The binder covers a patch of 7-cyano-7-deazaguanine reductase from Caenispirillum made largely of loops and short stretches of helix, where several arginines sit alongside glutamate, leucine and proline. It is a helical minibinder of 94 residues. All structures here are computed, and every effect on binding is a judgement drawn from the modelled interface, not a measurement.

Target sequence: MSRDALPVADPAPRRALLRLADNPEPALDYMVTLTATLPDGGGLVVRCVPDRAVLDTTALPEYLAAVPPGRPEATATLILGDLANELLPRWLRVAVTAPAPGPGGIGHTVVMEERRPRWDNPALLAQLAPL

Starting binder: GPSPEFIKRMLSLQERKLDKMKSMFLEALDKVREKLKAEGKGEGAYQKVKAKATKKFKKLLQKKVDKVLKKYKLPVKPELEAKVDEVVDDVVND

Modelled complex:
């Protein structure tokens, strides 16, 4: 809506840029790790345990180009929400790292996680490097 | 009207969201069961609460489906109603 030109933007057009494929093995819990560079030069690491869908990574750069600039907290929140609502994985973790700081600057990484209710796989999760 | 590709994408998305809502509801029921057990109440008390809550859950899912069908003018009402029935049956048989 025109009076809502402020940051409360409809996420649907951005989320439609996420392309999905069927999970080839939905009976198995397995970890997917995707790494990317954000438009501002920052780092993105997405880890997930898929449910019924997996990301089509060939479409991922177009999605990332549509992510608005912002603080790592806002970026991680936005990407986590988009993936949680479109991919609907069993487990999801988003890590956003700000671009490399200049001299005297501060390193800044934000990690966010979401777990589907009634899902757990402690053996699989224990194999990940600690945060 | 919406394109066939949009219809297919939205149907898949809504079915997956209903699966997640099932997981959320089942987790809520787990918490109710543990609370009743801690209060010294038996399985019969849990089954009564489950039955009432599941009827309300079914109505919630039906409302969600009706809202989505209307909002996007999706010609997939039988498919989504069948998915709701599947989800409710899974809850009942859990």
């Amino acid at each position: 809506m025109s009076r809502d030109a402020l940051p409360v933007a409809d996420p649907a057009p951005r989320r439609a840029l996420l392309r999905l494929a069927d999970n080839p093995e939905p009976a198995l819990d397995y970890m997917v790790t995707l790494t990317a560079t954000l438009p501002d030069g920052g780092g993105l690491v997405v880890r997930c345990v898929p449910d019924r869908a997996v990301l089509d990574t060939t479409a991922l750069p177009e999605y990332l180009a549509a992510v608005p600039p912002g603080r790592p907290e806002a970026t991680a929140t936005l990407i986590l929400g988009d993936l949680a609502n479109e991919l609907l994985p069993r487990w999801l973790r988003v890590a956003v790292t700000a671009p490399a700081p200049g001299p005297g600057g501060i390193g800044h990484t934000v990690v966010m996680e979401e777990r589907r209710p009634r899902w757990d796989n402690p053996a699989l999760l224990a194999q990940l490097a600690p945060l | 009207g919406p394109s066939p590709e949009f219809i297919k994408r939205m149907l898949s998305l809504q079915e997956r969201k209903l699966d997640k809502m099932k997981s959320m509801f089942l987790e809520a029921l787990d918490k109710v069961r543990e609370k009743l057990k801690a209060e010294g109440k038996g399985e019969g008390a849990y089954q009564k609460v489950k039955a009432k809550a599941t009827k309300k859950f079914k109505k919630l899912l039906q409302k969600k489906v009706d809202k989505v069908l209307k909002k996007y003018k999706l010609p997939v009402k039988p498919e989504l109603e069948a998915k709701v029935d599947e989800v409710v049956d899974d809850v009942v048989n859990d």

The binder's first helix does most of the touching. It runs from the target's Glu86, past Arg52 and Leu88, to a loop carrying Arg116, Pro117 and Arg118. Each variant is built on the current lead, meaning the best design so far, and compared with it.

Once the binder's serine 23 to aspartate is introduced, the interaction is predicted to strengthen. Ser23 simply rests against the target's Arg116 and Pro117. Aspartate keeps the proline contact and adds a salt bridge to Arg116. The likely benefit is that a short, negatively charged side chain now answers a positive charge that was already within reach. This variant becomes the current lead.

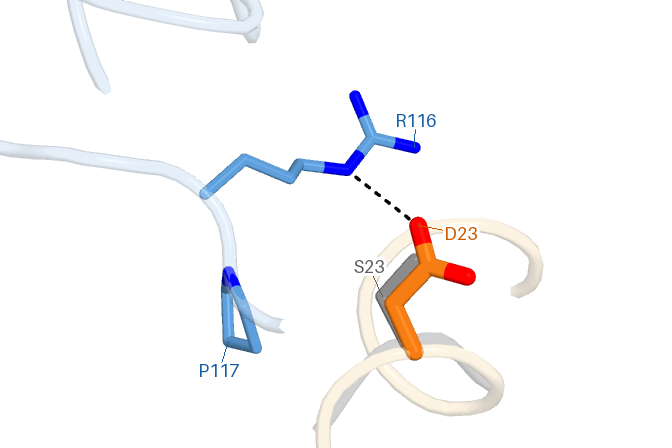
Serine 23 to aspartate beside the target's Arg116 and Pro117, with the old side chain gray, the new one orange and target residues blue. Here and below, any dashes link polar atoms that lie close in one sampled model; a bond that most other predictions lack is treated as absent in the text.

Predicted binding with aspartate 19 to serine worsens. The binder's Asp19 forms a salt bridge with the target's Arg52, whereas serine only grazes Arg52 and Arg116. Shorter and uncharged, it cannot supply the same attraction, which probably accounts for the drop. Asp19 stays.

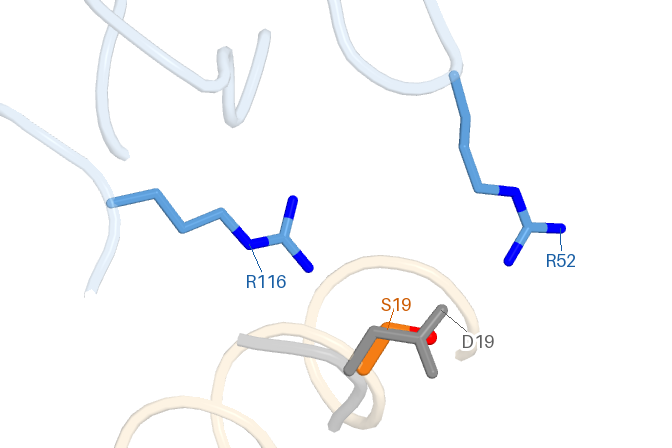
Aspartate 19 to serine, with the target's Arg52 and Arg116.

After lysine 17 to glutamine together with alanine 28 to arginine, modelled binding is far worse than that of the current lead. Glutamine lies against the target's Leu88 just as lysine does, and binder position 28 has no consistent contact with the target as either alanine or arginine. The contacts do not explain a loss this large, and neither replacement is kept.

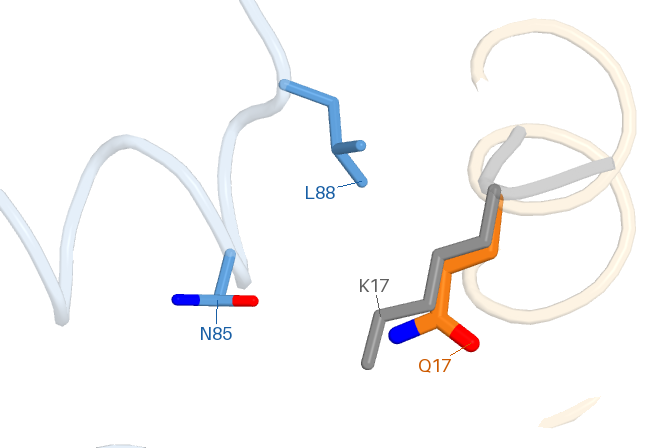
Lysine 17 to glutamine, with the target's Asn85 and Leu88.

The variant carrying lysine 20 to tyrosine and methionine 24 to tyrosine is predicted to be about on par with the current lead. The binder's Lys20 touches the target's Leu88 and Arg116 and forms a salt bridge to Glu114. Tyrosine gives up that bridge but spreads across Leu88, Arg116 and Pro117. At binder position 24, tyrosine meets Pro117 as methionine does, while the binder's Arg16 loses touch with Leu88. A level result could mean two neutral replacements or two that cancel. The lead is unchanged.

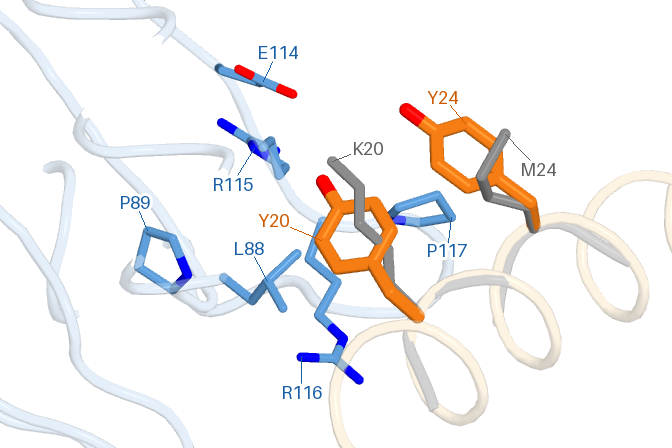
Lysine 20 and methionine 24, each to tyrosine, with the target's Leu88, Pro89 and Glu114 through Pro117.

Given arginine 16 to histidine and aspartate 94 to leucine, the expected binding is greatly diminished. The variant cannot be placed reliably on the target, so only the old contacts can be described. The binder's Arg16 lies against the target's Arg52 and Leu88 and hydrogen bonds to the backbone of Glu86, and its terminal Asp94 pairs with Arg118. Histidine lacks arginine's reach and leucine has no side-chain charge, so either could be responsible. Both are dropped.

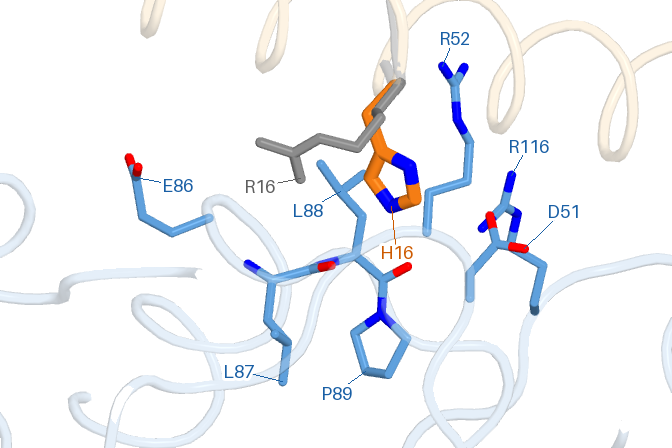
Arginine 16 to histidine, laid onto the earlier design's pose, near the target's Asp51, Arg52, Glu86 through Pro89 and Arg116.

Once methionine 24 to phenylalanine and glutamate 27 to glutamine are introduced, the modelled interaction weakens sharply. Both binder positions touch the target's Pro117 before and after, so the contacts offer little explanation. A rigid ring may fit less well than flexible methionine, or removing a negative charge near an arginine-rich loop may be costly. The pair is discarded.

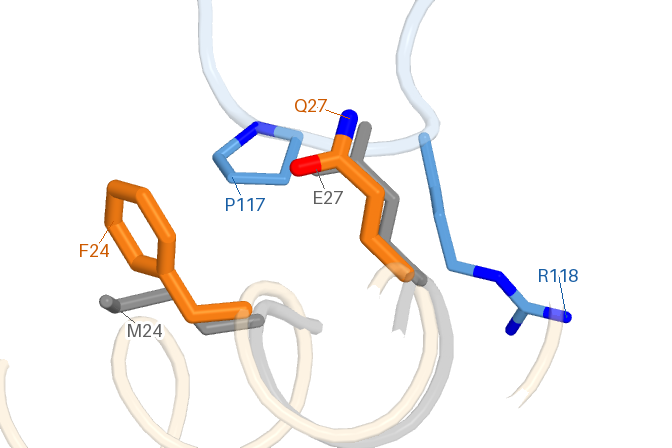
Methionine 24 to phenylalanine and glutamate 27 to glutamine, with the target's Pro117 and Arg118.

Binding with glutamate 27 to aspartate and aspartate 30 to histidine is predicted to worsen greatly, and no dependable bound arrangement emerges. In the lead, the binder's Glu27 rests on the target's Pro117 and its Asp30 forms a salt bridge with Arg118. Shortening the first and removing the negative charge from the second could loosen this whole end of the helix, though their shares cannot be separated. The lead stands.

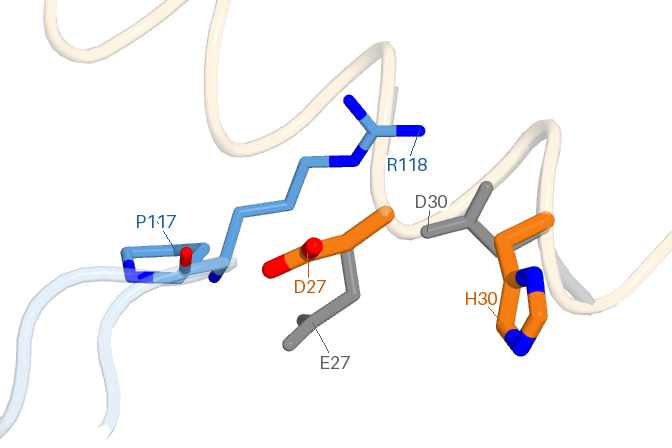
Glutamate 27 to aspartate and aspartate 30 to histidine, laid onto the earlier design's pose, with the target's Pro117 and Arg118.

After methionine 24 to tyrosine alone, computed binding is worse than that of the current lead. The ring still touches the target's Pro117 but finds no new partner, and as with phenylalanine, it may be too rigid or bulky for the spot. Met24 stays. Since the earlier double tyrosine variant comes out level, the binder's Tyr20 appears to be making up for this loss there.

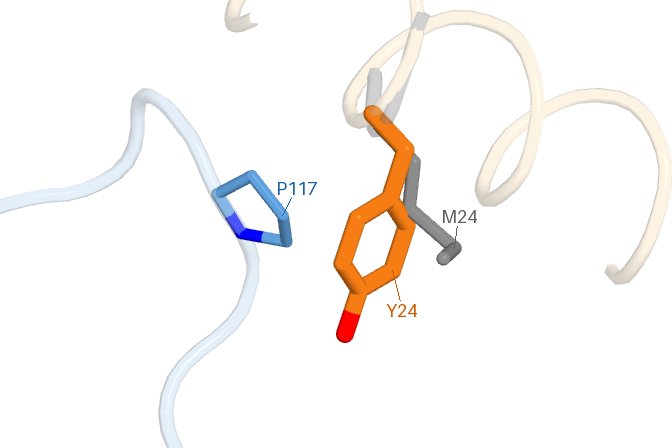
Methionine 24 to tyrosine, with the target's Pro117.

The variant with lysine 20 to tyrosine and lysine 67 to glutamate is predicted to bind more tightly than the current lead. Tyr20 again trades the salt bridge to the target's Glu114 for broader coverage of Leu88, Arg116 and Pro117, surfaces that suit a flat ring. The binder's Arg16 again leaves Leu88, and its Glu27 gains a hydrogen bond to the backbone of Arg118. Position 67, on the binder's second helix, has no lasting target contact with either residue. The earlier comparison points toward the tyrosine, but a more negative binder could also suit this arginine-rich patch. Both replacements enter the new lead.

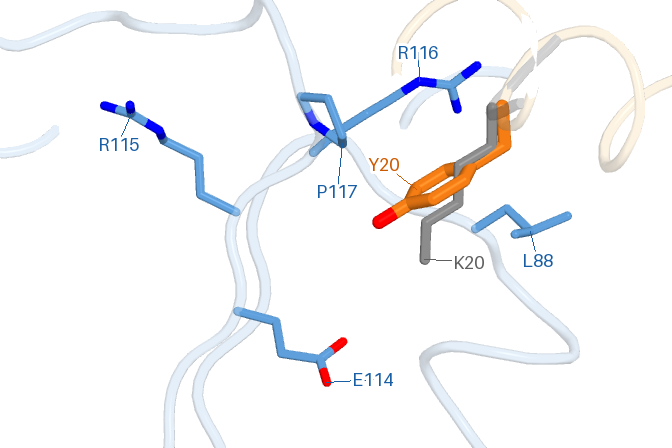
Lysine 20 to tyrosine, with the target's Leu88 and Glu114 through Pro117.

Given lysine 17 to glutamine and glutamate 27 to tryptophan, the expected binding is essentially unaltered. In this lead the binder's Lys17 hydrogen bonds to the target's Asn85, and glutamine loses that bond while staying against Leu88. Tryptophan keeps the Pro117 contact but drops the bond to the Arg118 backbone, and the binder's Asp23 slips off Pro117. Gln17 is evidently tolerable in this setting, which casts some suspicion on Arg28 in the earlier pairing. Neither replacement is adopted here.

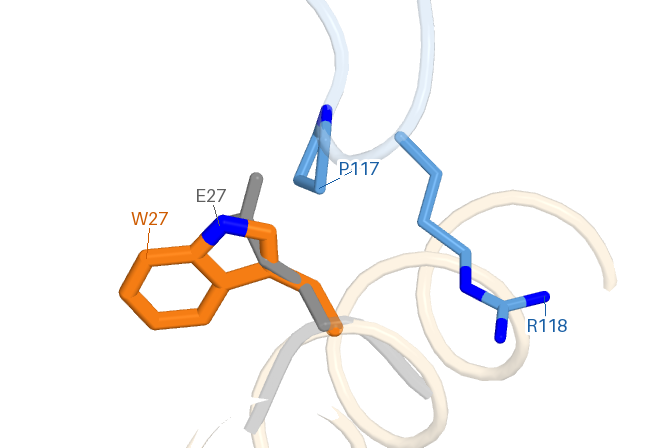
Glutamate 27 to tryptophan, with the target's Pro117 and Arg118.

Once leucine 26 to isoleucine and glutamate 27 to tyrosine are introduced, the predicted interaction weakens markedly. Isoleucine still touches the target's Arg118, and tyrosine lies against both Pro117 and Arg118 without glutamate's backbone hydrogen bond. Arg118 also switches its salt bridge from the binder's Asp30 to Asp23, which leaves Pro117, while the binder's Lys17 settles against the target's Asn85. The reshuffling around Arg118 may be the cost, as may isoleucine's branched shape, which helices favor less than leucine's. The variant is set aside.

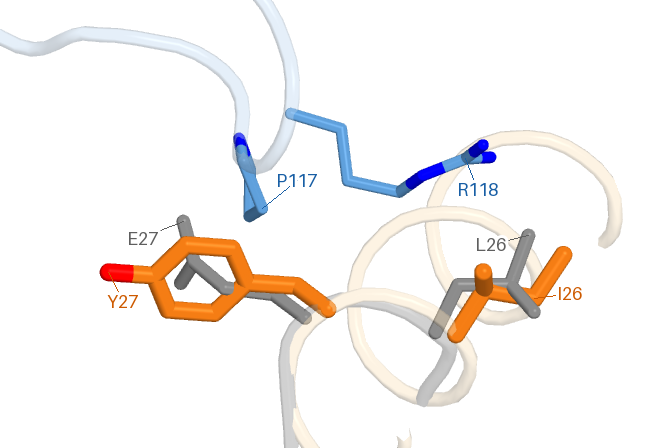
Leucine 26 to isoleucine and glutamate 27 to tyrosine, with the target's Pro117 and Arg118.

Modelled binding with lysine 17 to threonine and aspartate 30 to glutamine worsens. Threonine loses the hydrogen bond to the target's Asn85 and hardly reaches Leu88. Glutamine gives up the salt bridge to Arg118 and finds nothing steady in return, and the binder's Glu27 now leans on Arg118 without bonding to its backbone. Each replacement removes an interaction, so both may contribute. Lys17 and Asp30 remain.

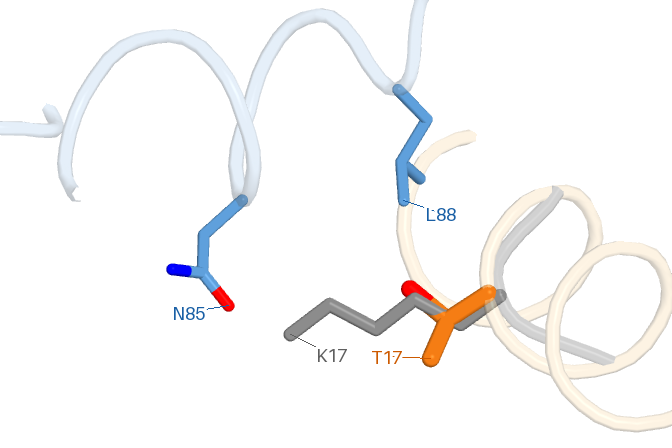
Lysine 17 to threonine, with the target's Asn85 and Leu88.

After aspartate 19 to tyrosine and aspartate 23 to valine, predicted binding is far worse than that of the current lead, and the binder's placement becomes uncertain. These aspartates pair with the target's Arg52 and Arg116 respectively, and neither new side chain can form a salt bridge. The result fits the single replacements at both positions, where aspartate outperforms serine. Both aspartates are retained.

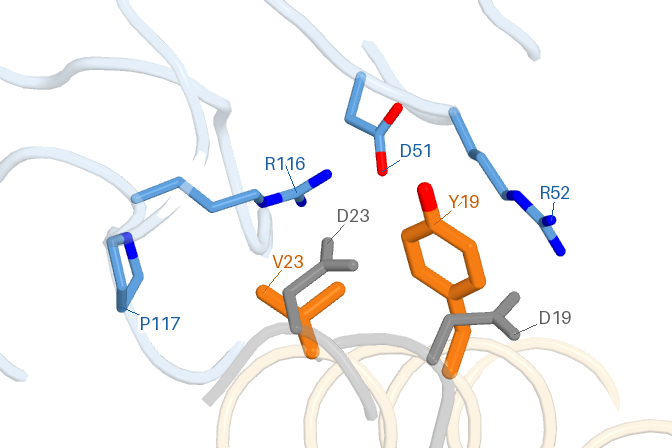
Aspartate 19 to tyrosine and aspartate 23 to valine, laid onto the earlier design's pose, with the target's Asp51, Arg52, Arg116 and Pro117.

The variant with glutamate 15 to aspartate and glutamate 27 to tryptophan is predicted to be tighter than the current lead. The binder's Glu15 only brushes the target's Arg52, but the shorter aspartate forms a salt bridge with it, so placement seems to matter as well as charge. Trp27 behaves as before, lying on Pro117 without the bond to the Arg118 backbone, while the binder's Asp23 loses its Pro117 contact. The new bridge is a plausible source of the gain, but neither replacement is tested alone. Both go into the new lead.

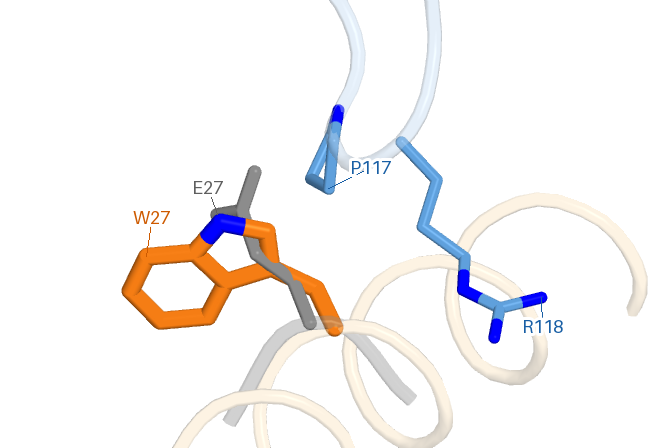
Glutamate 27 to tryptophan, with the target's Pro117 and Arg118.

Given glutamate 5 to arginine and arginine 16 to lysine, the expected binding is diminished. Binder position 5 goes from a faint contact with the target's Arg19 to putting a like charge beside it. The binder's Arg16 here touches the target's Arg52 and Ala53 and hydrogen bonds to the backbones of Glu86 and Leu87, while lysine keeps only the Arg52 contact. The binder's Trp27 picks up a contact with Arg118. Repulsion and the loss of arginine's forked hydrogen-bonding tip are both reasonable causes. The lead does not change.

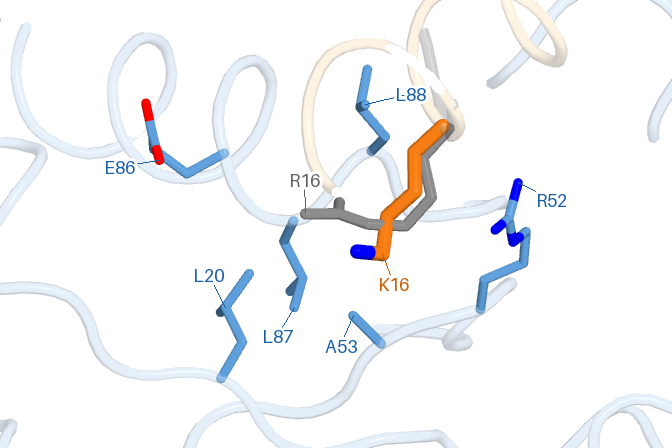
Arginine 16 to lysine, with the target's Leu20, Arg52, Ala53 and Glu86 through Leu88.

Once leucine 13 to glutamate and arginine 16 to lysine are introduced, the computed interaction weakens severely, leaving no trustworthy model of the complex. The binder's Leu13 sits against the target's Glu86, so glutamate there would bring two negative charges together. That may compound the loss of backbone hydrogen bonds seen with Lys16 in the previous variant. Neither replacement is kept.

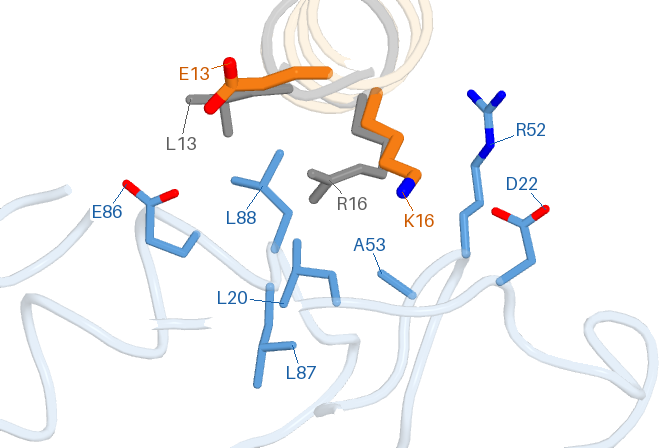
Leucine 13 to glutamate and arginine 16 to lysine, with the target's Leu20, Asp22, Arg52, Ala53 and Glu86 through Leu88.

The best design overall carries glutamate 15 to aspartate, lysine 20 to tyrosine, serine 23 to aspartate, glutamate 27 to tryptophan and lysine 67 to glutamate. It is predicted to bind far better than the starting binder, and its interface is modelled with confidence.

Final binder: GPSPEFIKRMLSLQDRKLDYMKDMFLWALDKVREKLKAEGKGEGAYQKVKAKATKKFKKLLQKKVDEVLKKYKLPVKPELEAKVDEVVDDVVND

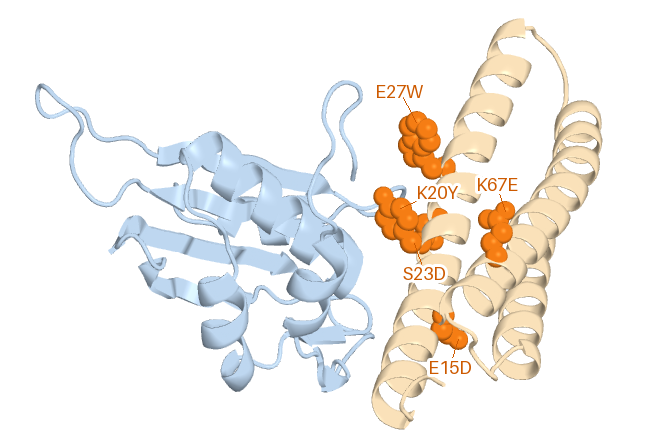
The whole final complex, with the target pale blue, the binder pale orange and the side chains that differ from the start as orange spheres.

Against this target, the predictions favor a helix that offers well-placed acids to the arginines: binder Asp15 and Asp19 for the target's Arg52, Asp23 for Arg116, and Asp30 and the terminal Asp94 for Arg118. The evidence is cleanest at positions 19 and 23, each tested alone. Near the target's Glu86, they favor keeping binder Arg16 for its backbone hydrogen bonds and an uncharged Leu13, alongside Arg9, whose salt bridge is never varied. The target's Leu88 and Pro117 suit side chains with plenty of nonpolar surface: a long one at binder position 17, tyrosine at 20 and flexible methionine at 24, with tryptophan accommodated at 27 and Leu26 next door against Arg118.

The predictions argue against stripping those acids, putting an aromatic ring at position 24, replacing Arg16 with lysine or histidine, or setting like charges beside the target's Arg19 or Glu86, although most of these warnings come from paired replacements and are correspondingly less certain.